# Designing a minibinder against ADP-ribosylation factor-like protein 3

The target is ADP-ribosylation factor-like protein 3: MSIYVIDSADKKRFEETGLELSELIDEENLKGVPVLIFANKQDLATASPASEIAEGLNLHTYRDREWQIQACSAVSGEGVQDGMNWICNNIVNKKK

The starting binder is: SKVYDEAQSLMMRLLVFLMHRLRRLRKRKSGDAAESIMNRIFTVHRIMKHLNKIKKENNLEYVLSDEEKKRVEYMLSLSEDEVYELFSQ

Here is the predicted structure of the unmutated complex.
Amino acid sequence: MSIYVIDSADKKRFEETGLELSELIDEENLKGVPVLIFANKQDLATASPASEIAEGLNLHTYRDREWQIQACSAVSGEGVQDGMNWICNNIVNKKK
Amino acid sequence: SKVYDEAQSLMMRLLVFLMHRLRRLRKRKSGDAAESIMNRIFTVHRIMKHLNKIKKENNLEYVLSDEEKKRVEYMLSLSEDEVYELFSQ
Repeated sequence: MSIYVIDSADKKRFEETGLELSELIDEENLKGVPVLIFANKQDLATASPASEIAEGLNLHTYRDREWQIQACSAVSGEGVQDGMNWICNNIVNKKK
Repeated sequence: SKVYDEAQSLMMRLLVFLMHRLRRLRKRKSGDAAESIMNRIFTVHRIMKHLNKIKKENNLEYVLSDEEKKRVEYMLSLSEDEVYELFSQ
């Protein structure tokens, strides 16, 4: 499984960050494993919606794996447990 | 469960990746890009602290190698000022 972290308000770097993600998951050499992307909301007023993040990172090109964008707050910890819950559920569902 | 240990291991790998990018950007004096990377480093470090807190609250044991466990514990022990200094060199 892979975990990645982005700043949800930094729209101008989404393409660059998407290239980083592709490099990171390729080096892990784990085909078909779920990818969780924590989208950190440092400023809720400027945070990008999940659909915009997915387009900017080219996530729809990952046809052979499950992926999830999890909104979170690194300051408060909100969303972190939800991201871990998604990972656990995805592991269980994949075994079926 | 070992899911939290695997997540911490992946967070450590992401930190190393970001550190290398930060060092290259700093040498080229790309201030905005370097600040963006540094903010993501802070974000990863804070998430690692939250994962560790959840793990401790559930009394889960480490399944990481001794070397990897030491590196994770070192990062978890740092304040944000210490993180800034470590990655700013």

All structures and effects on binding described here are computed, not measured.

## The target's N-terminus and the binder's second helix

Our model estimates that L10A+E61P leaves binding about the same. In the binder's first helix, L10 lies against target M1, S2 and I3, while the shorter alanine reaches only I3. Loop position 61 has no lasting contact either way. A new hydrogen bond from binder R13 to the target M1 backbone may offset the lost packing. The starting sequence remains the working design.

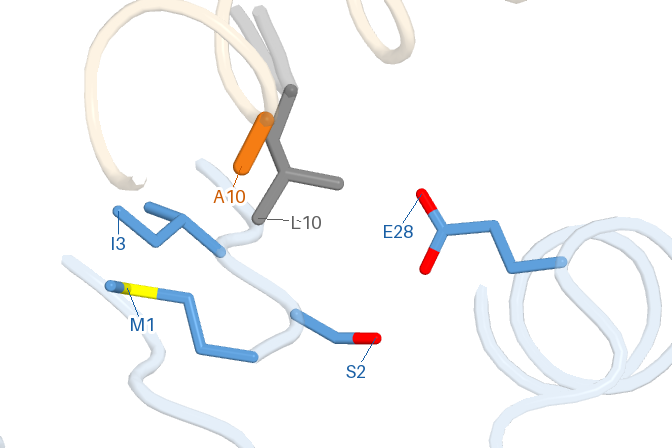
L10A beside target M1, S2 and I3, with the old side chain gray, the new one orange and target residues blue. Each close-up shows one of several predicted models, with close polar atoms joined by dashes; only those that persist from model to model count as bonds in the text.

With T43F+R46K+I54V, predicted affinity falls sharply, and the edits are dropped. All three lie in the second helix, where T43 packs against target V5 and A74 and hydrogen-bonds to N40. Binder R46 and I54 meet target A74 and Q81, respectively. The variant cannot be placed reliably, perhaps because phenylalanine is too bulky for the threonine site and cannot supply its hydrogen bond.

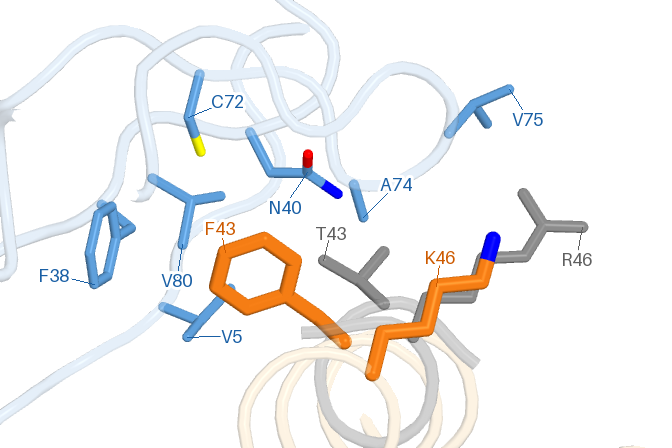
T43F+R46K near target V5, N40 and A74.

The Y4K+V44S+H50Q variant is predicted to associate with the target more readily, and it becomes the working design. Binder position 4 keeps target M84 but loses its hydrogen bond to Q81, and serine 44 only grazes target V5, where valine packed. At position 50, histidine hydrogen-bonds to the backbone of target A74 and G77, whereas glutamine bonds to A74 and V75. The flexible amide may suit this loop better, though no edit is tested alone.

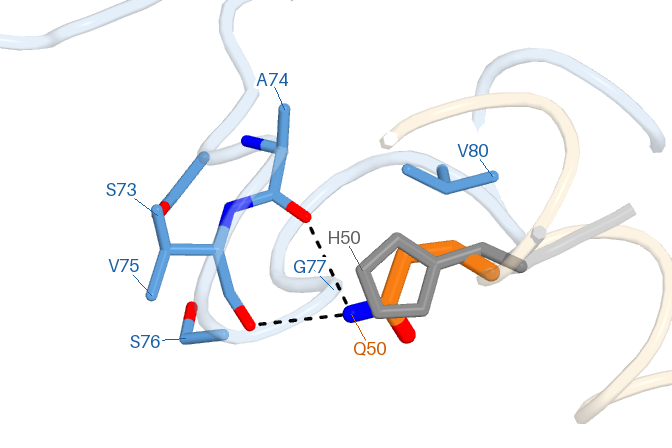
H50Q beside target A74, V75, G77 and V80.

## Around target V5 and E20

L18F+S44G is predicted to make a far worse binder than the working design. Beforehand, binder L18 just brushes target E20, and binder S44 brushes V5; afterwards, no dependable complex emerges. Such light contacts do not explain the loss, although glycine may destabilize the second helix and phenylalanine may crowd the interface.

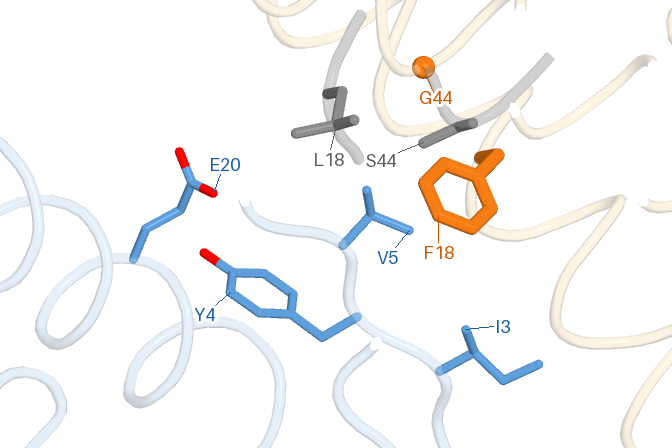
L18F+S44G laid onto the earlier pose, near target Y4, V5 and E20.

The R13F+R21N form is expected to grip the target much less tightly. Binder R21, in the first helix, forms salt bridges with target E20 and E23, which a short, neutral asparagine cannot reproduce. Binder R13 only skims target M1, E27 and L30. The new arrangement is uncertain, but removing positive charge beside an acidic helix is a plausible cost.

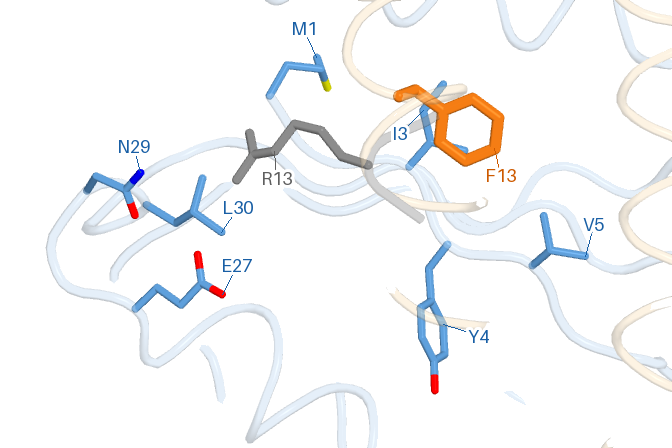
R13F superimposed on the earlier pose, near target M1, E27 and L30.

For R40L+Q50S, the computed consequence is that binding worsens greatly. From the second helix, R40 hydrogen-bonds to target Y4 and the V5 backbone and pairs with E20. Leucine can do none of this, and serine at binder position 50 may be too short to reach the backbone of target A74 and V75. The model finds no convincing placement, and either edit could be responsible.

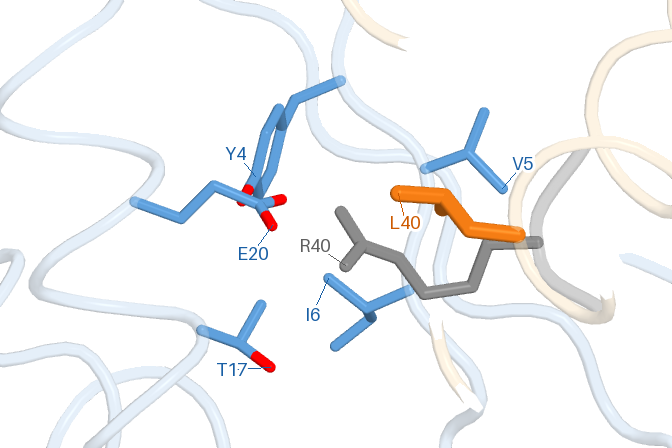
R40L laid onto the earlier pose, beside target Y4, V5 and E20.

Our model estimates that K4M+F17K+E80D diminishes binding. Binder F17 rests on target E20 and L24; lysine keeps L24 and forms a salt bridge with E28. Binder position 4 still meets target M84, and position 80, in the fourth helix, has no stable contact. The ion pair may not repay the loss of aromatic packing, since charges must shed water to meet. The working design stays unchanged.

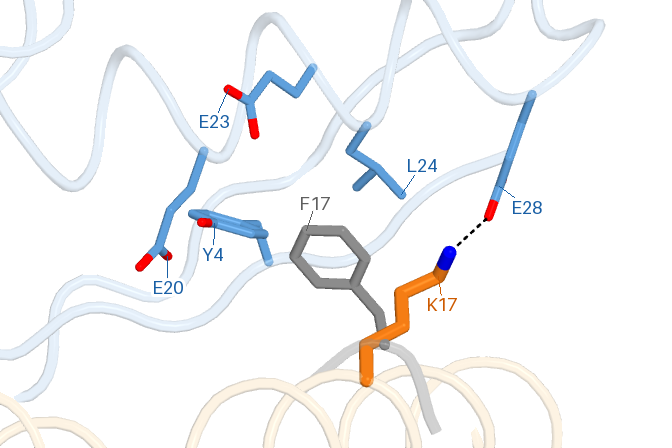
F17K among target E20, L24 and E28.

## Target S2 and the C-terminal helix

With K2S+L10E, predicted affinity rises, and both edits enter the working design. Binder position 2 has no persistent contact before or after. Glutamate 10 keeps leucine's contacts with target M1 and I3 and adds S2. Binder R13 also gains a hydrogen bond to target S2, and binder R46 reaches V75. Since alanine was tolerated too, position 10 seems not to need a large hydrophobic group.

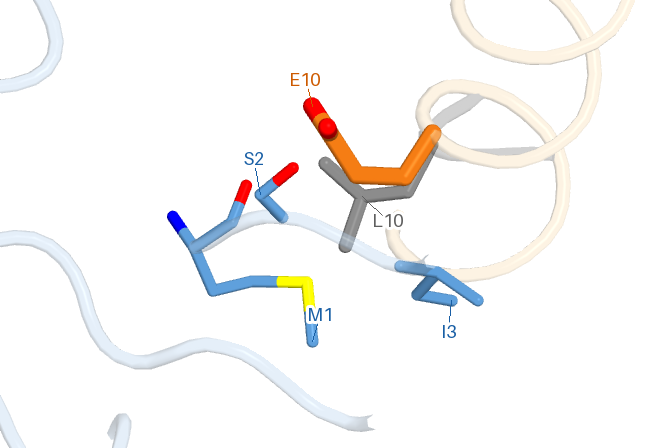
L10E beside target M1, S2 and I3.

The A33F+L51Y variant is predicted to associate far less readily than the working design. Binder L51 sits against target V80 and M84, whereas tyrosine retains only M84. Position 33 stays at the margin of target R13 and E16. Salt bridges appear elsewhere, but binder R13 loses its bond to target S2. The larger, more polar tyrosine may fit the leucine site poorly.

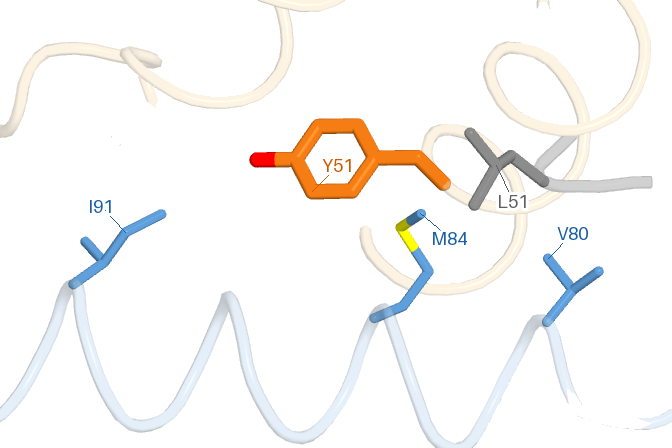
L51Y with target V80, M84 and I91.

R13M+L60M+E61W makes a much poorer binder in the model, with no trustworthy bound structure. Methionine cannot replace the side-chain hydrogen bonding of binder R13, whose partner is target S2. In the binder's loop, L60 had rested on target I91, and E61 had grazed K95. The lost polar contact, the altered loop or both could account for the result.

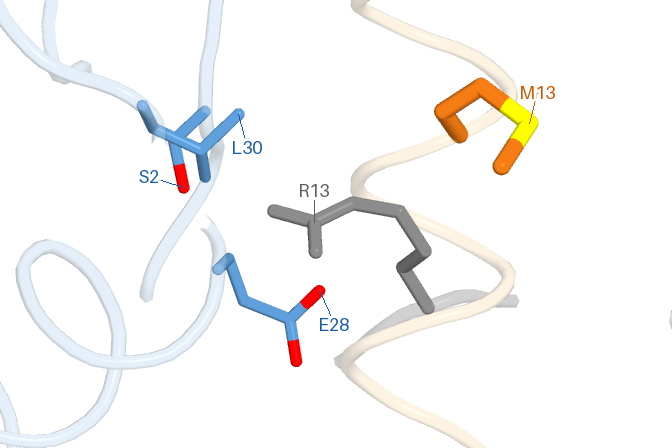
R13M overlaid on the earlier pose, near target S2, E28 and L30.

The V3M+K4Y form is predicted to grip about as tightly, and it is not kept. Binder V3 contacts target M84, I87 and C88, while methionine contacts M1, C88 and I91. Tyrosine 4 settles against target M84, which lysine hardly reaches in the working design. This end of the first helix appears to accept alternative ways of covering the hydrophobic surface.

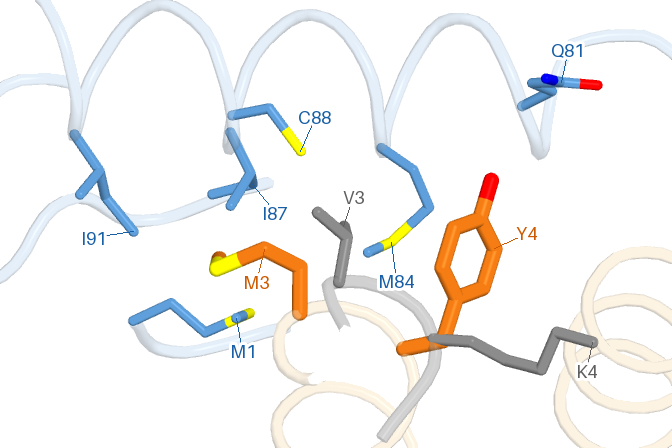
V3M+K4Y near target M1, M84, I87, C88 and I91.

## The target's strands and the A74 loop

For K4R+I47Y+L60N, modelled binding worsens severely, and the binder's position becomes unclear. Binder I47, in the second helix, normally nestles against target V5, F38 and A74, where tyrosine would have to fit a ring and a hydroxyl. Asparagine also replaces the leucine that covers target I91, while the edit at position 4 preserves charge. Disrupted hydrophobic packing is a likely explanation.

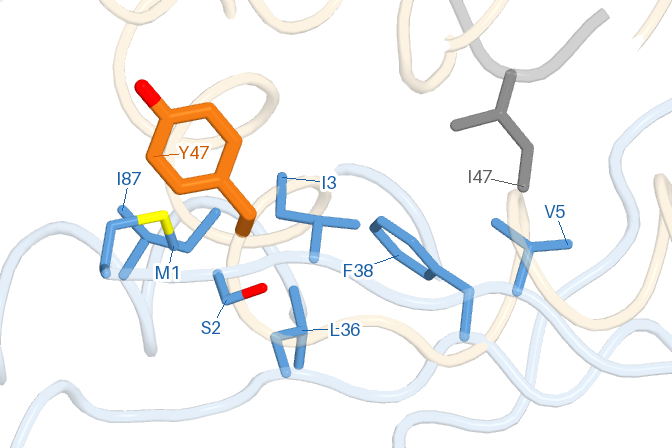
I47Y laid onto the earlier pose, near target I3, V5 and F38.

Our model estimates that A33I+R40S weakens binding. Binder position 33 remains peripheral, near target R13. Serine 40 scarcely reaches target V5, giving up arginine's hydrogen bonds and its salt bridge to E20. Together with the design containing R40L, this suggests that the site needs arginine's length and charge, although neither replacement is tested alone.

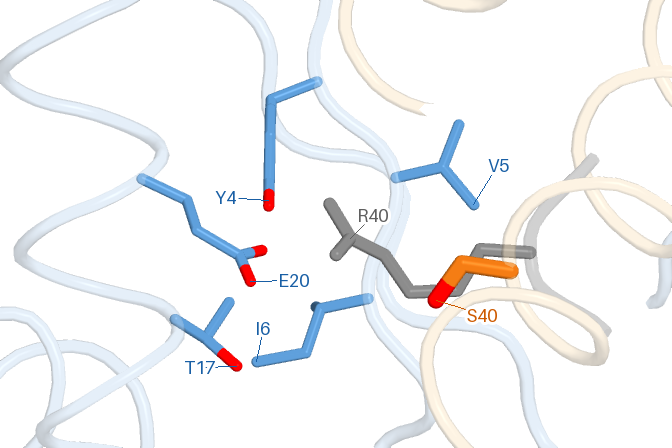
R40S beside target Y4, V5 and E20.

With S44R+Q50M+L51Q, computed affinity drops steeply, and no reliable binding mode is found. Methionine lacks the amide with which binder Q50 bonds to the backbone of target A74 and V75. Glutamine 51 brings a polar group to where leucine met target V80 and M84, and arginine 44 adds bulk and charge near target V5. Any of these could contribute.

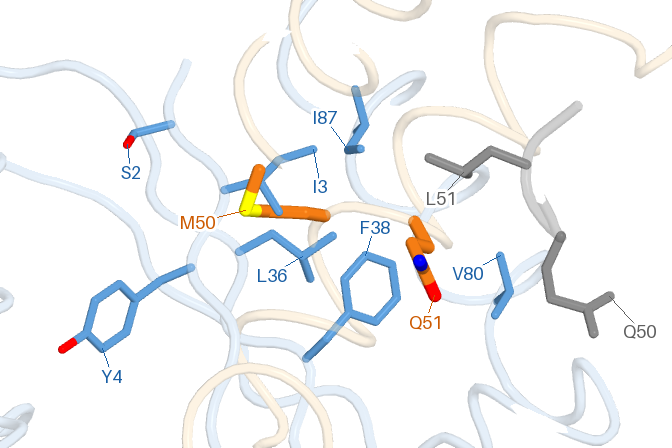
Q50M+L51Q superimposed on the earlier pose, with target I3, F38, V80 and I87.

The R13L+Q50E variant is expected to associate much less readily, and its contacts cannot be assigned. Leucine has no polar side chain to offer target S2. Glutamate resembles glutamine in shape but, when charged, cannot donate hydrogen bonds to backbone carbonyls in the target's A74 loop. Both edits remove donors, which may explain the loss.

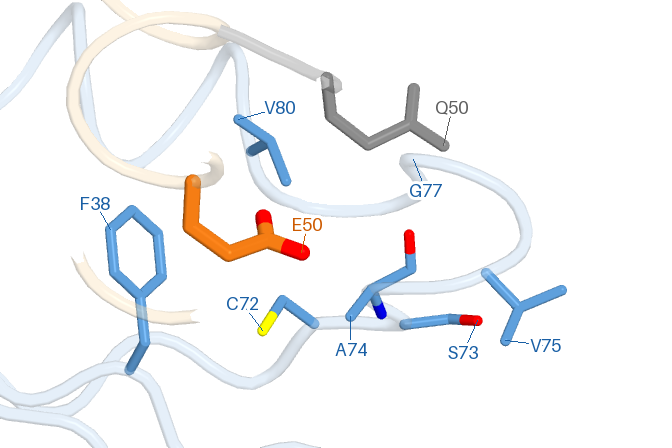
Q50E laid onto the earlier pose, beside target A74, V75 and G77.

## Hydrophobic patches near the target's two ends

E6L+L51E+L60F is predicted to be a far weaker binder, again without a well-defined complex. In the working design, E6 and L60 both touch target I91, and L51 covers target V80 and M84. Burying a carboxylate at position 51 is probably costly. Designs with tyrosine or glutamine there also fare badly, consistent with a preference for an aliphatic side chain.

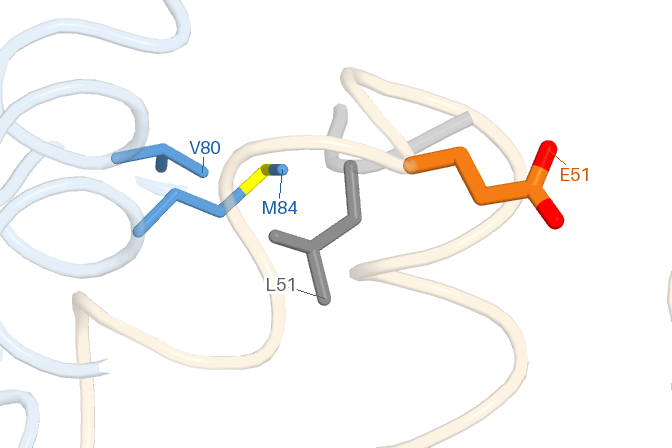
L51E overlaid on the earlier pose, beside target V80 and M84.

The L14I+K56E form is predicted to grip more tightly and becomes the working design. Binder L14 lies on target Y4 and V5, but the pose shifts, and isoleucine lies on M1, S2 and I3. Binder V3 trades target I87 for I91 and V92, binder K4 packs against M84, and binder R13 loses its bond to S2. Position 56 makes no sustained contact either way. Isoleucine's branching may favor the shift, though the charge reversal could also matter.

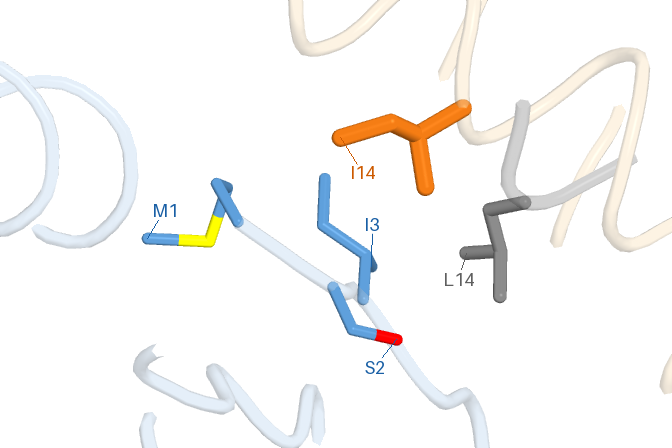
L14I near target M1, S2 and I3, with the old binder laid onto the new pose.

## The interface as a whole

The best design overall carries K2S+Y4K+L10E+L14I+V44S+H50Q+K56E and is predicted to bind far better than the start, with a confidently modelled interface.

Its sequence is: SSVKDEAQSEMMRILVFLMHRLRRLRKRKSGDAAESIMNRIFTSHRIMKQLNKIKEENNLEYVLSDEEKKRVEYMLSLSEDEVYELFSQ

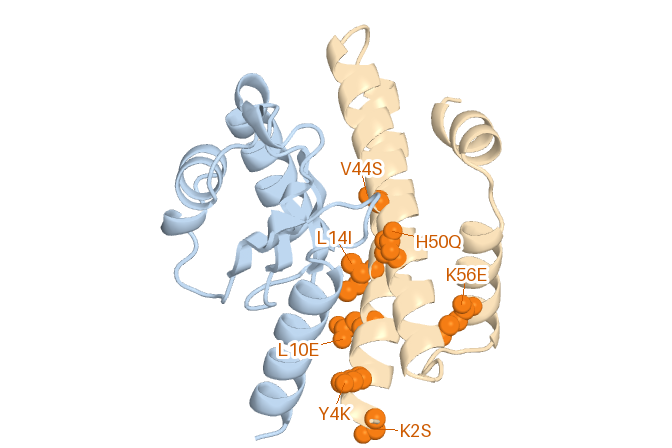
The final complex, with the target pale blue, the binder pale orange and side chains that differ from the start as orange spheres.

The predictions favor two helices that combine hydrophobic packing with polar anchors. On the first, binder V3, A7 and M11 cover the target's C-terminal helix, binder I14 meets its N-terminus, and aromatic F17 rests on target L24. On the second, they favor a small side chain such as T43 beside target V5 and N40, and aliphatic I47, L51 and I54 across target F38, A74, V80 and M84.

The favored anchors are arginine at binder position 40, linking target E20 and the V5 backbone, and glutamine at position 50, bonding to the backbone of target A74 and V75. Binder R21 and K29 supply positive charge for target E27 and E16. Binder positions 4 and 10 accept varied chemistry.

Because the edits come in groups, these preferences remain inferences. The predictions argue against aromatic bulk at binder positions 43, 47 and 51, polar groups at 51, and the loss of long hydrogen-bond donors at 40 and 50. They also favor keeping binder R13 and L60: neither has a steady contact in the final pose, but every design that replaces one fares far worse.